# Nanobody variants against a gammaproteobacterial cell wall-binding protein

Target, a cell wall-binding protein from Gammaproteobacteria (possibly a single domain of it): MKTYAFATLIASIFLLSGCTGEPSEQDIYTAMNKVVEQTNAIVKSIAGKDVPKDALRELKSVKKHDCVKVSDKSYKCNVTAIVDNEKRTAAVTLVKTDDGWQVVDK

Starting nanobody (VHH, 122 residues): EVQLVESGGRLVRTGGSLRLSCAASGFTSSIYIVGWFRQAPGKEREVVAAILRSNGRTWHADSVKGRFTISRDNAKNTVYLQMNSLKPEDTAVYYCAALVLNENSVWSKLYWGQGTQVTVSS

Modelled complex:
């Protein structure tokens, strides 16, 4: 009465937490930080190598609130971010790709 | 979207001064950085100076440091380039460019003006 039902429940729980769900808070941070890094690369190309640190953008944190599925691999998430020492709440659309989650425009 | 219009380019003699203006319109509250660039005939476009919108922090290329000063008037959405002690080597088309952030401040795009000609004669 103890082994098969217990093992089945564990396997079912594990499968439900797989990689097809909505983006995690860490996934959102990683995707948004890629865009911040791309912006900083443009800033360095404009201002040269001696750019002051406070001219570069910084994503300090992201708080995930909720996400709504938009399409098969796309979610729109409400987030609160600390960017450049300012708190901002906005919606961010993310698409799952082979290289991870990416922020998309709109 | 953002539109940039440069003005103030003209013919000036060596040692003279000139002030360029870059007027911005459209979604100007999303501008992050404004830069001045120049391109002389047969040369690559190069950065001259830049200014951060939020706090007015500036930086200048070594070739113009001490002679050129970038500044901004946030109320007018205008960025200036004051050029002093002009040399024939400063002859170029001068462009302003704006790095614009999207609504959530994560996306960015670079917008260019059409340019204004500065000619420095001997």
């Amino acid at each position: 009465m103890k082994t098969y039902a217990f093992a089945t429940l564990i396997a079912s729980i594990f499968l439900l937490s797989g990689c097809t769900g909505e983006p995690s808070e860490q996934d959102i941070y990683t995707a948004m930080n890629k865009v911040v890094e791309q912006t900083n690369a443009i800033v360095k190309s404009i201002a040269g190598k001696d750019v002051p640190k406070d001219a570069l953008r910084e994503l300090k944190s992201v708080k995930k609130h909720d996400c709504v599925k938009v399409s098969d691999k796309s979610y729109k998430c409400n987030v609160t971010a600390i960017v450049d020492n300012e708190k901002r709440t906005a919606a961010v659309t993310l698409v799952k790709t082979d290289d991870g989650w990416q922020v998309v425009d709109k | 979207e953002v539109q940039l219009v440069e003005s103030g380019g003209r013919l000036v003699r060596t040692g003279g001064s000139l002030r360029l203006s870059c007027a911005a319109s459209g979604f100007t509250s999303s501008i992050y950085i404004v830069g001045w660039f120049r391109q002389a005939p047969g040369k690559e476009r190069e950065v001259v100076a830049a200014i951060l919108r939020s706090n007015g922090r500036t930086w200048h290329a070594d070739s113009v440091k001490g002679r050129f000063t970038i500044s901004r008037d946030n109320a007018k959405n205008t960025v200036y380039l004051q050029m002093n002690s002009l040399k024939p080597e400063d002859t170029a088309v001068y462009y302003c460019a704006a790095l614009v952030l999207n609504e959530n401040s994560v996306w960015s795009k670079l917008y260019w003006g059409q340019g204004t000609q500065v000619t420095v004669s001997s």

The site centred on a largely hydrophobic helical face of the target, formed by Met32, Val35, Val36, Thr39, Ile42, Val43, Ile46 and Ala47. It also took in the stretch from Gly48 to Arg57, strand residues including Glu86 and Arg88, and a patch from Val103 to Asp105. In the starting model, the binder's framework residues Phe37 and Val47 and its CDR2 residue Ala50 gathered around target Ile46. CDR1 lay against target Val43, CDR2 extended to target Pro52, and CDR3 covered the helix from Met32 to Ile42.

Numbering is sequential along each chain and follows no antibody scheme. Every structure and binding outcome here was computed, and nothing was measured. Each design was built on and compared with the best one so far, called the template.

## 1. S108R

The S108R variant was predicted to be a worse binder of the target than the template. Ser108 in CDR3 had rested against target Thr39 and hydrogen-bonded to it, whereas the arginine variant could not be placed with confidence. A long, charged side chain probably did not fit so close to the helix. Serine was kept.

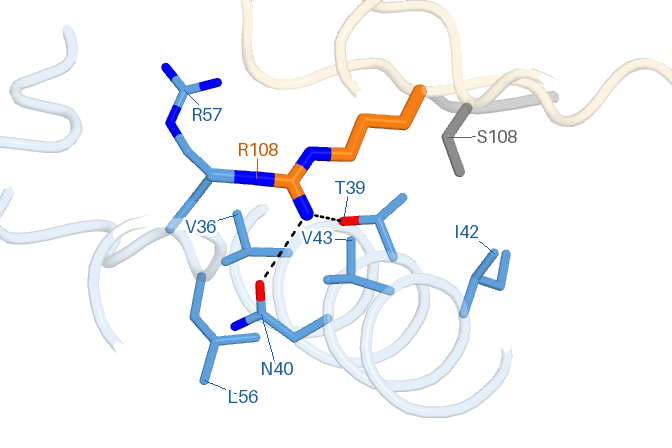
S108R near target Thr39, Ile42 and Val43, with the old side chain in gray, the new one in orange and target residues in blue. Only one of the repeated predictions is pictured each time, with dashes for its possible hydrogen bonds; the discussion ignores those that don't recur across predictions.

## 2. L52H

With L52H, the binder's predicted hold on the target loosened. Leu52 in CDR2 had only grazed target Asp54, and no reliable pose emerged with histidine. So slight a contact did not explain the loss. Leucine stayed.

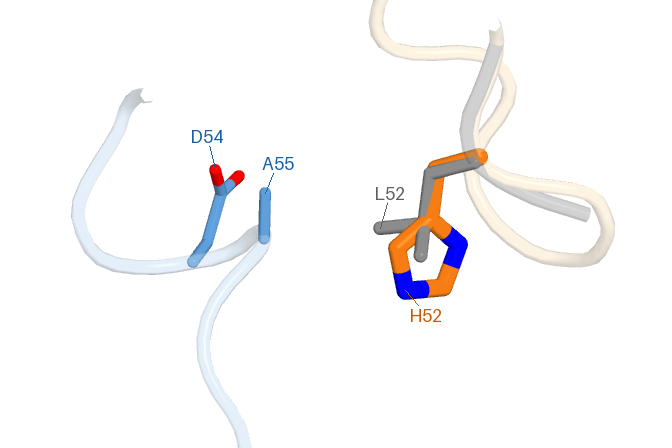
L52H beside target Asp54 and Ala55, with the variant laid onto the template's pose.

## 3. L101W

The L101W variant was expected to keep about the same affinity as the template. Leu101 in CDR3 had lain against target Arg57. Tryptophan preserved that contact and reached target Val36 and Thr39 as well. Elsewhere, binder Asn55 gained a hydrogen bond to target Asp54, and binder Trp59 met target Asp50. The position evidently had room for a larger hydrophobic group, but the added contacts brought no clear advantage, and leucine was retained.

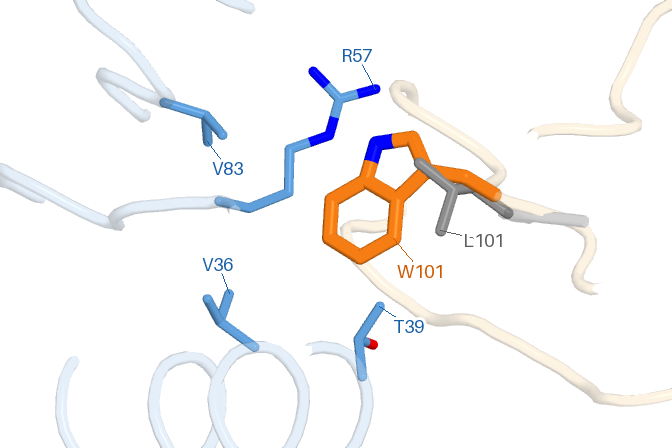
L101W among target Val36, Thr39, Arg57 and Val83.

## 4. N104G

In the computational screen, N104G was predicted to strengthen binding. Asn104 in CDR3 had brushed target Ala90 and Ala91, and glycine made similarly faint contact with target Arg88 and Ala90. These contacts did not account for the gain. Glycine can adopt backbone angles that are costly for other residues, so it may have let the loop settle more comfortably. This design became the template.

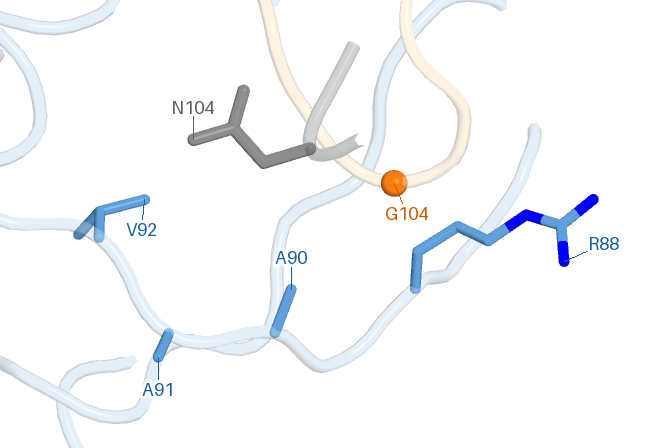
N104G near target Arg88, Ala90, Ala91 and Val92.

## 5. Y32P

The Y32P variant was modelled as a far worse binder than the template. Tyr32 in CDR1 had contacted target Val43 and Ala55 and hydrogen-bonded to the Ala55 backbone. With proline, the binder's placement became uncertain. Proline cannot donate a hydrogen bond and also restricts the backbone, and either property could have mattered. The substitution was dropped.

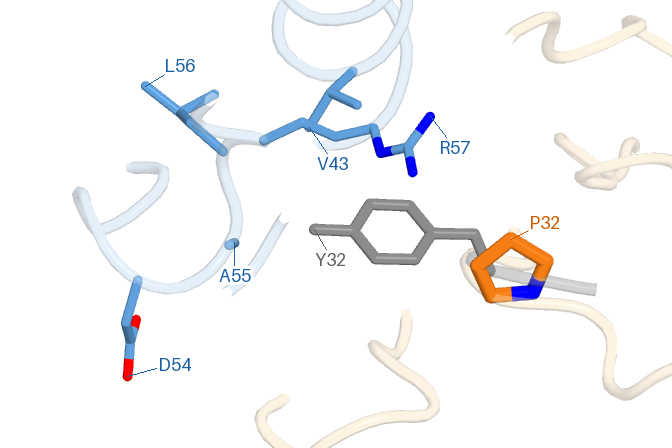
Y32P laid onto the template's pose, near target Val43, Ala55 and Arg57.

## 6. S108T

With S108T, the computed hold on the target loosened sharply. Binder Ser108 had packed against and hydrogen-bonded to target Thr39, and although threonine also carries a hydroxyl, it gave no dependable complex. Together with the arginine result, this suggested a closely fitted position where even one added methyl group was too much. Serine again stayed.

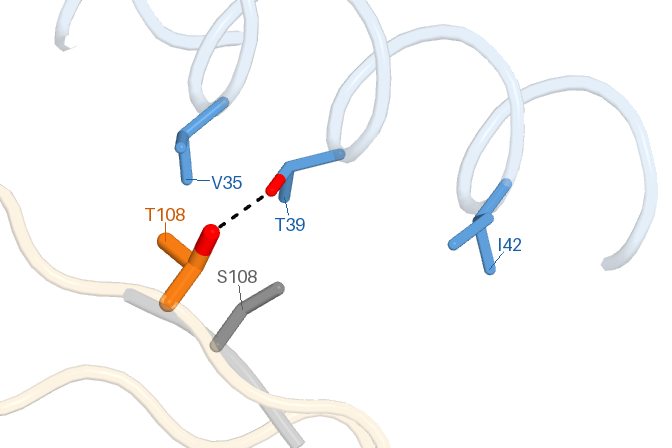
S108T beside target Val35, Thr39 and Ile42.

## 7. I33Y

The I33Y variant was predicted to lose much of its affinity for the target. In the template, Ile33 of CDR1 met target Ile46, pairing two aliphatic side chains. The tyrosine variant had no well-defined binding mode, perhaps because its long, rigid ring and polar tip did not suit this hydrophobic space. Isoleucine was kept.

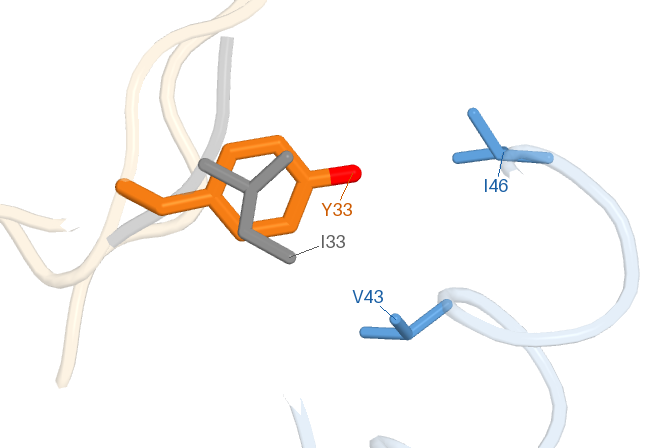
I33Y next to target Val43 and Ile46.

## 8. R57M

The screen predicted that R57M would leave binding essentially unchanged. The binder's Arg57, in CDR2, had leaned on target Pro52, and methionine did the same. A salt bridge to target Asp54, seen in the starting model, was already absent from this template. The position therefore seemed to rely more on nonpolar contact than on positive charge. The substitution was not carried forward.

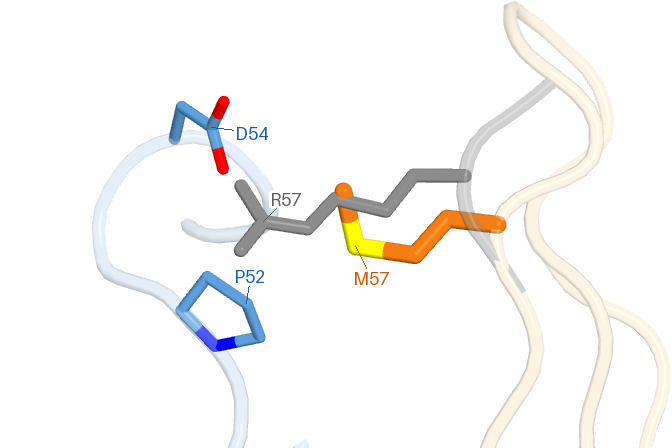
R57M near target Pro52 and Asp54.

## 9. L99V

The L99V variant was computed to be a much poorer binder than the template. Leu99 in CDR3 had packed against target Ile42, and with valine no trustworthy pose was obtained. Valine is also hydrophobic, but it is shorter and branches nearer the backbone, so leucine's reach and shape probably mattered. The template was unchanged.

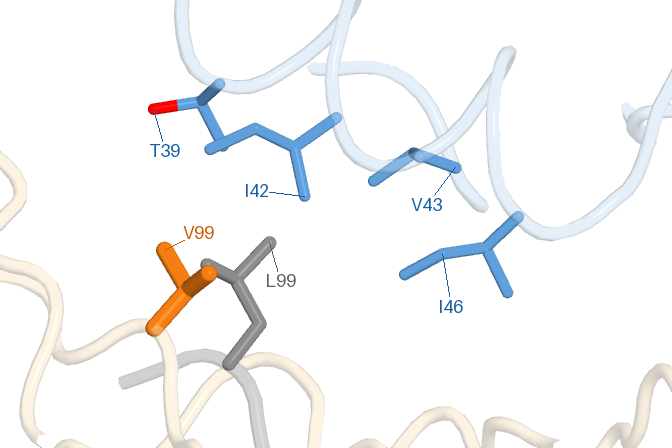
L99V facing target Thr39, Ile42, Val43 and Ile46.

## 10. W107H

With W107H, the modelled hold on the target stayed about the same. Trp107 in CDR3 had spread over target Val35, Val103, Val104 and Asp105. The smaller histidine ring kept only Val35 and Asp105, while binder Asn55 gained a hydrogen bond to target Asp54. Either the full tryptophan surface was dispensable or the new bond offset its loss. Tryptophan remained in the template.

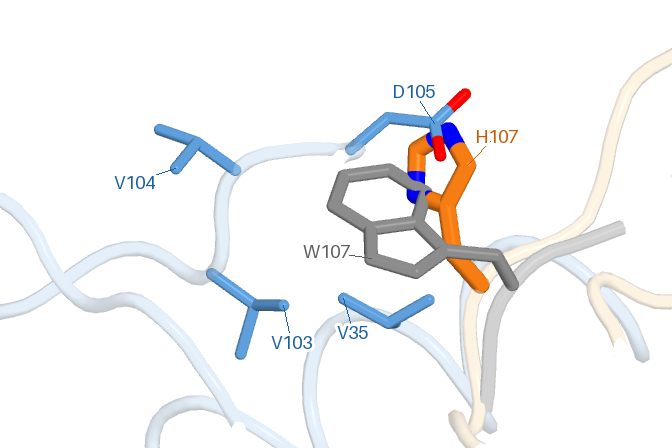
W107H with target Val35, Val103, Val104 and Asp105.

## 11. R57Y

The R57Y variant was predicted to gain affinity for the target. Where binder Arg57 had contacted target Pro52, tyrosine covered both Val51 and Pro52 and hydrogen-bonded to the backbone of target Ala47. Aromatic rings pack well against proline, which may explain why tyrosine did more than methionine.

The rest of the interface shifted too. Binder Glu103 and Val106 gained backbone hydrogen bonds to target Arg88 and Arg57, respectively. Binder Trp59 exchanged target Pro52 and Ala55 for Gly48, and binder Leu110 lost its packing against target Ile42. The design, now N104G/R57Y, became the template.

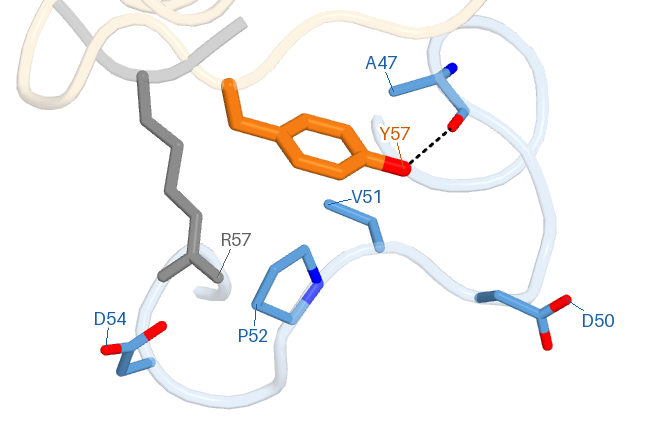
R57Y among target Ala47, Asp50, Val51, Pro52 and Asp54.

## 12. L101E

In the screen, L101E was predicted to weaken binding greatly. Binder Leu101 had rested on target Arg57, and although glutamate could in principle pair with arginine, no convincing complex resulted. Since tryptophan had been tolerated, the position appeared to need a nonpolar surface against the arginine side chain. Leucine was retained.

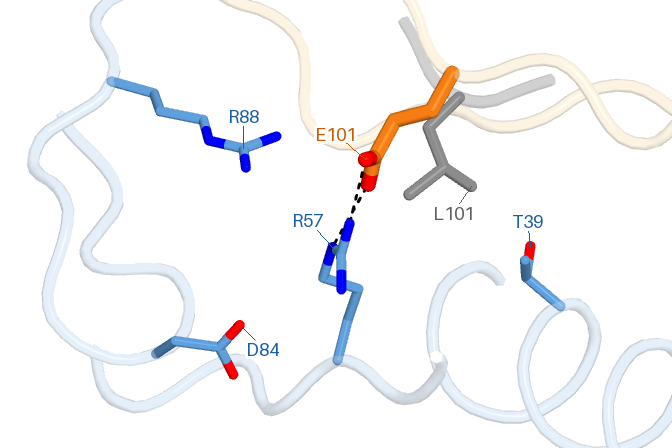
L101E near target Thr39, Arg57, Asp84 and Arg88.

## 13. G104D

The G104D variant was a far worse predicted binder than the template. Binder Gly104 had skimmed target Glu86 and Arg88, and aspartate scarcely reached target Ala90. The clearer change was next door, where binder Ser105 and Val106 both lost their backbone hydrogen bonds to target Arg57. With asparagine also ranking below glycine, a side chain here seemed to disturb the shape of CDR3. Glycine stayed.

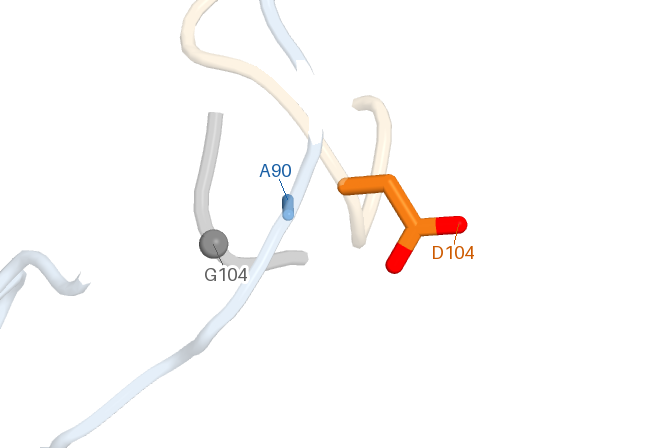
G104D near target Ala90, with the template binder laid onto the new pose.

## 14. A50F

With A50F, the binder's predicted grip became much looser. Ala50 in CDR2 had tucked against target Ile46 and Ala47, and the phenylalanine variant could not be positioned reliably. Where a methyl group already reached the helix, a benzyl group probably left too little room for it. Alanine was kept.

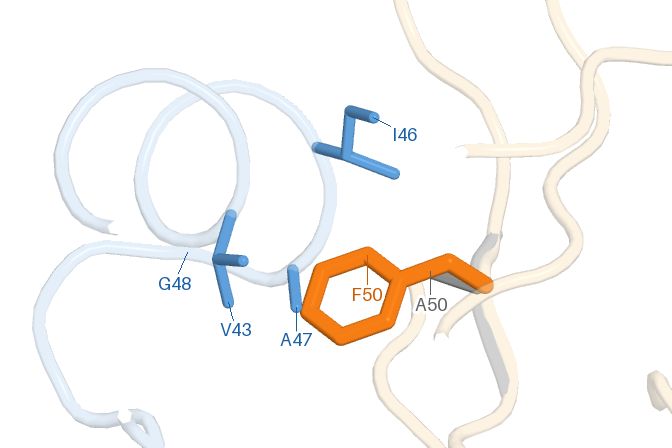
A50F laid onto the template's pose, beside target Val43, Ile46, Ala47 and Gly48.

## 15. L101Q

The L101Q variant was expected to lose a great deal of affinity. It replaced the binder leucine lying against target Arg57 and, like the glutamate variant, gave no credible pose. Because glutamine is neutral, negative charge alone could not explain both losses. Polarity was the likelier cause, with leucine and tryptophan both supplying a broad nonpolar face. The template stood.

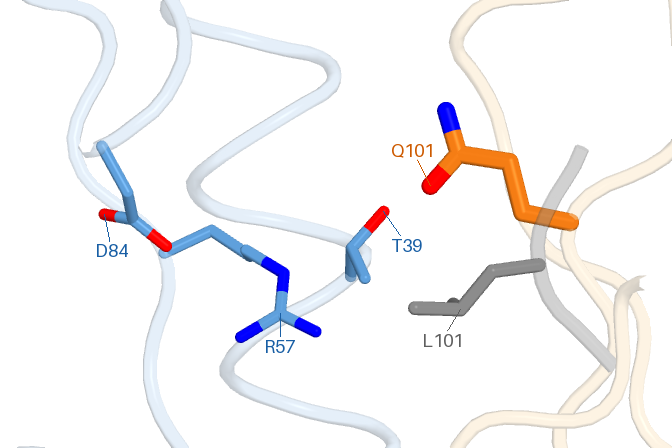
L101Q beside target Thr39, Arg57 and Asp84.

## 16. G35L

The screen predicted that G35L would weaken binding severely. Gly35 in CDR1 had been in marginal contact with target Ile46. Leucine packed against target Ile42 instead, and the binder adopted a different pose. The absence of a side chain had probably left space for the helix, so the new contact came at the cost of the original fit. Glycine was retained.

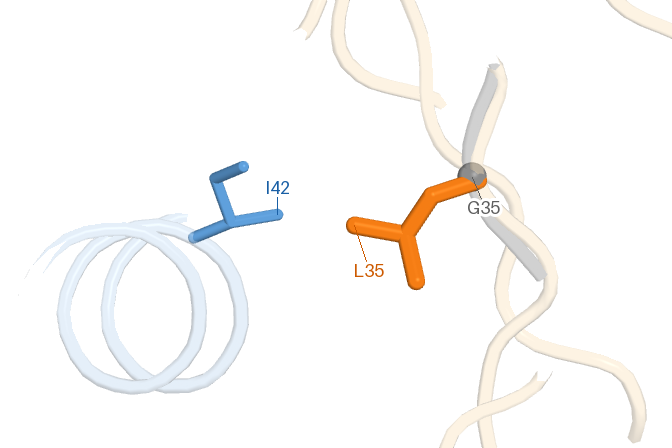
G35L near target Ile42, with the template binder laid onto the new pose.

## 17. Y32H

The Y32H variant was predicted to be a far better binder than the template. Binder Tyr32 had contacted target Val43 and hydrogen-bonded to the backbone of target Ala55. Histidine kept that bond and packed against Ala55 itself, while binder Trp107 gained a backbone hydrogen bond to target Arg57. A smaller ring that could still donate a hydrogen bond, as proline could not, may have let CDR1 and CDR3 sit better against this stretch. The template became N104G/R57Y/Y32H.

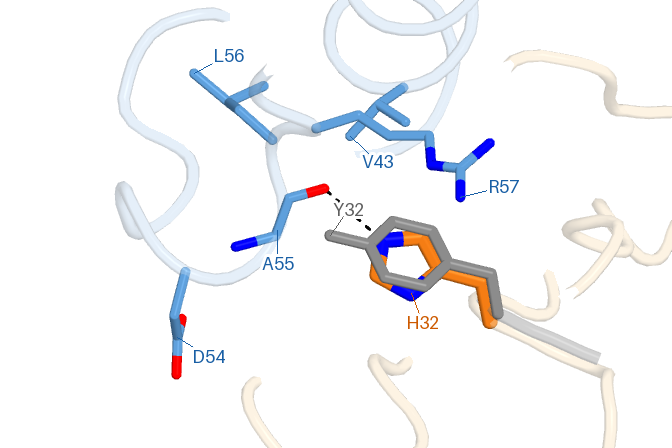
Y32H among target Val43, Asp54, Ala55, Leu56 and Arg57.

## 18. Y57V

With Y57V, the computed hold on the target slackened. Binder Tyr57 had covered target Val51 and Pro52, but valine hardly reached Pro52. The backbone hydrogen bond from binder Glu103 to target Arg88 also disappeared. Valine was probably too short for a surface that arginine, methionine and tyrosine had all reached. Tyrosine stayed.

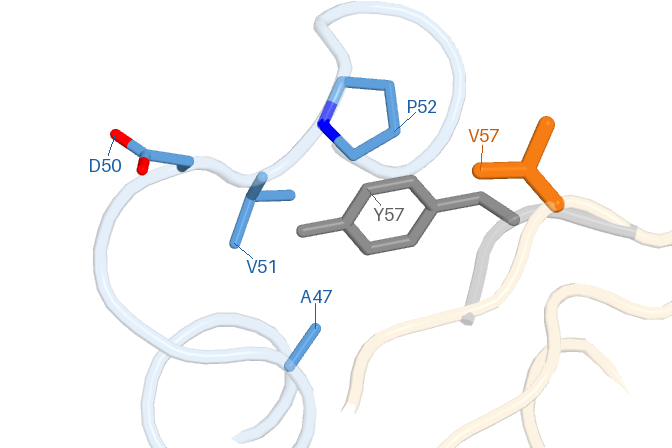
Y57V near target Ala47, Asp50, Val51 and Pro52.

## 19. L110G

The L110G variant was predicted to suffer a large loss of affinity. Leu110 in CDR3 had made only glancing contact with target Ile46, yet the glycine variant had no settled pose. That contact did not explain so large an effect. Leucine may have supported the fold of CDR3, which glycine would leave more mobile. The substitution was discarded.

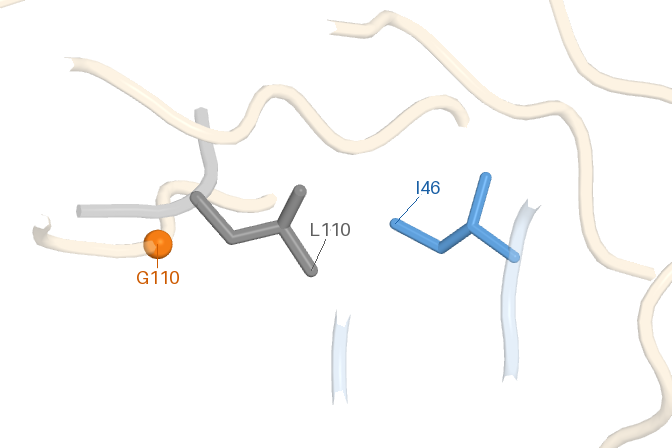
L110G beside target Ile46.

## The best design and what the target favored

The best design overall was design 17, carrying Y32H/R57Y/N104G: EVQLVESGGRLVRTGGSLRLSCAASGFTSSIHIVGWFRQAPGKEREVVAAILRSNGYTWHADSVKGRFTISRDNAKNTVYLQMNSLKPEDTAVYYCAALVLNEGSVWSKLYWGQGTQVTVSS

Its predicted binding was far better than that of the starting nanobody, and its interface was modelled with confidence.

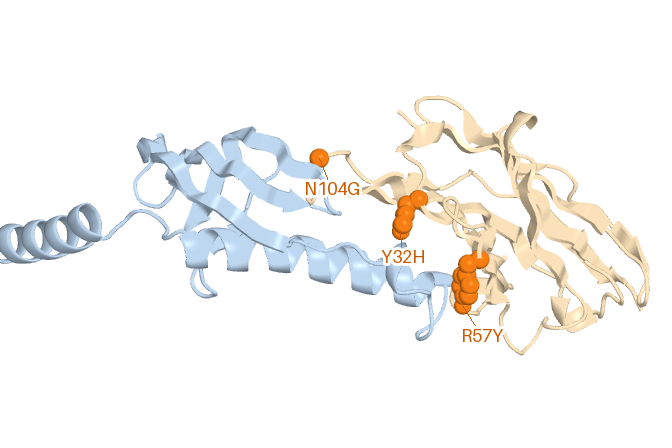
The whole final complex, with the target in pale blue, the binder in pale orange and the Y32H/R57Y/N104G substitutions as orange spheres.

The predictions favored a closely fitted hydrophobic cradle for the target helix. Binder Ile33, Phe37, Val47 and Ala50 surrounded target Ile46, binder Leu99 met target Ile42, and binder Val106 covered target Met32, Val35 and Val36, although binder positions 37, 47 and 106 were never varied. Small residues were preferred where the binder came close to the helix: Gly35, Ala50 and Ser108, the last hydrogen-bonded to target Thr39.

Beside the helix, the models favored a compact hydrogen-bonding ring, histidine, at binder position 32 against target Ala55, and an aromatic tyrosine at binder position 57 over target Val51 and Pro52. Target Arg57 was best met by a hydrophobic side chain at binder position 101 and by backbone hydrogen bonds from binder residues 105 to 107, with Gly104 apparently permitting the loop shape they needed. Binder position 107 accepted either tryptophan or histidine.

On the binder, the predictions disfavored added bulk at 33, 35, 50 and 108, shorter side chains at 57, 99 and 110, polar residues at 101, proline at 32, histidine at 52, and asparagine or aspartate at 104. Extra contacts did not guarantee better predicted binding, and residues that hardly met the target could still matter greatly.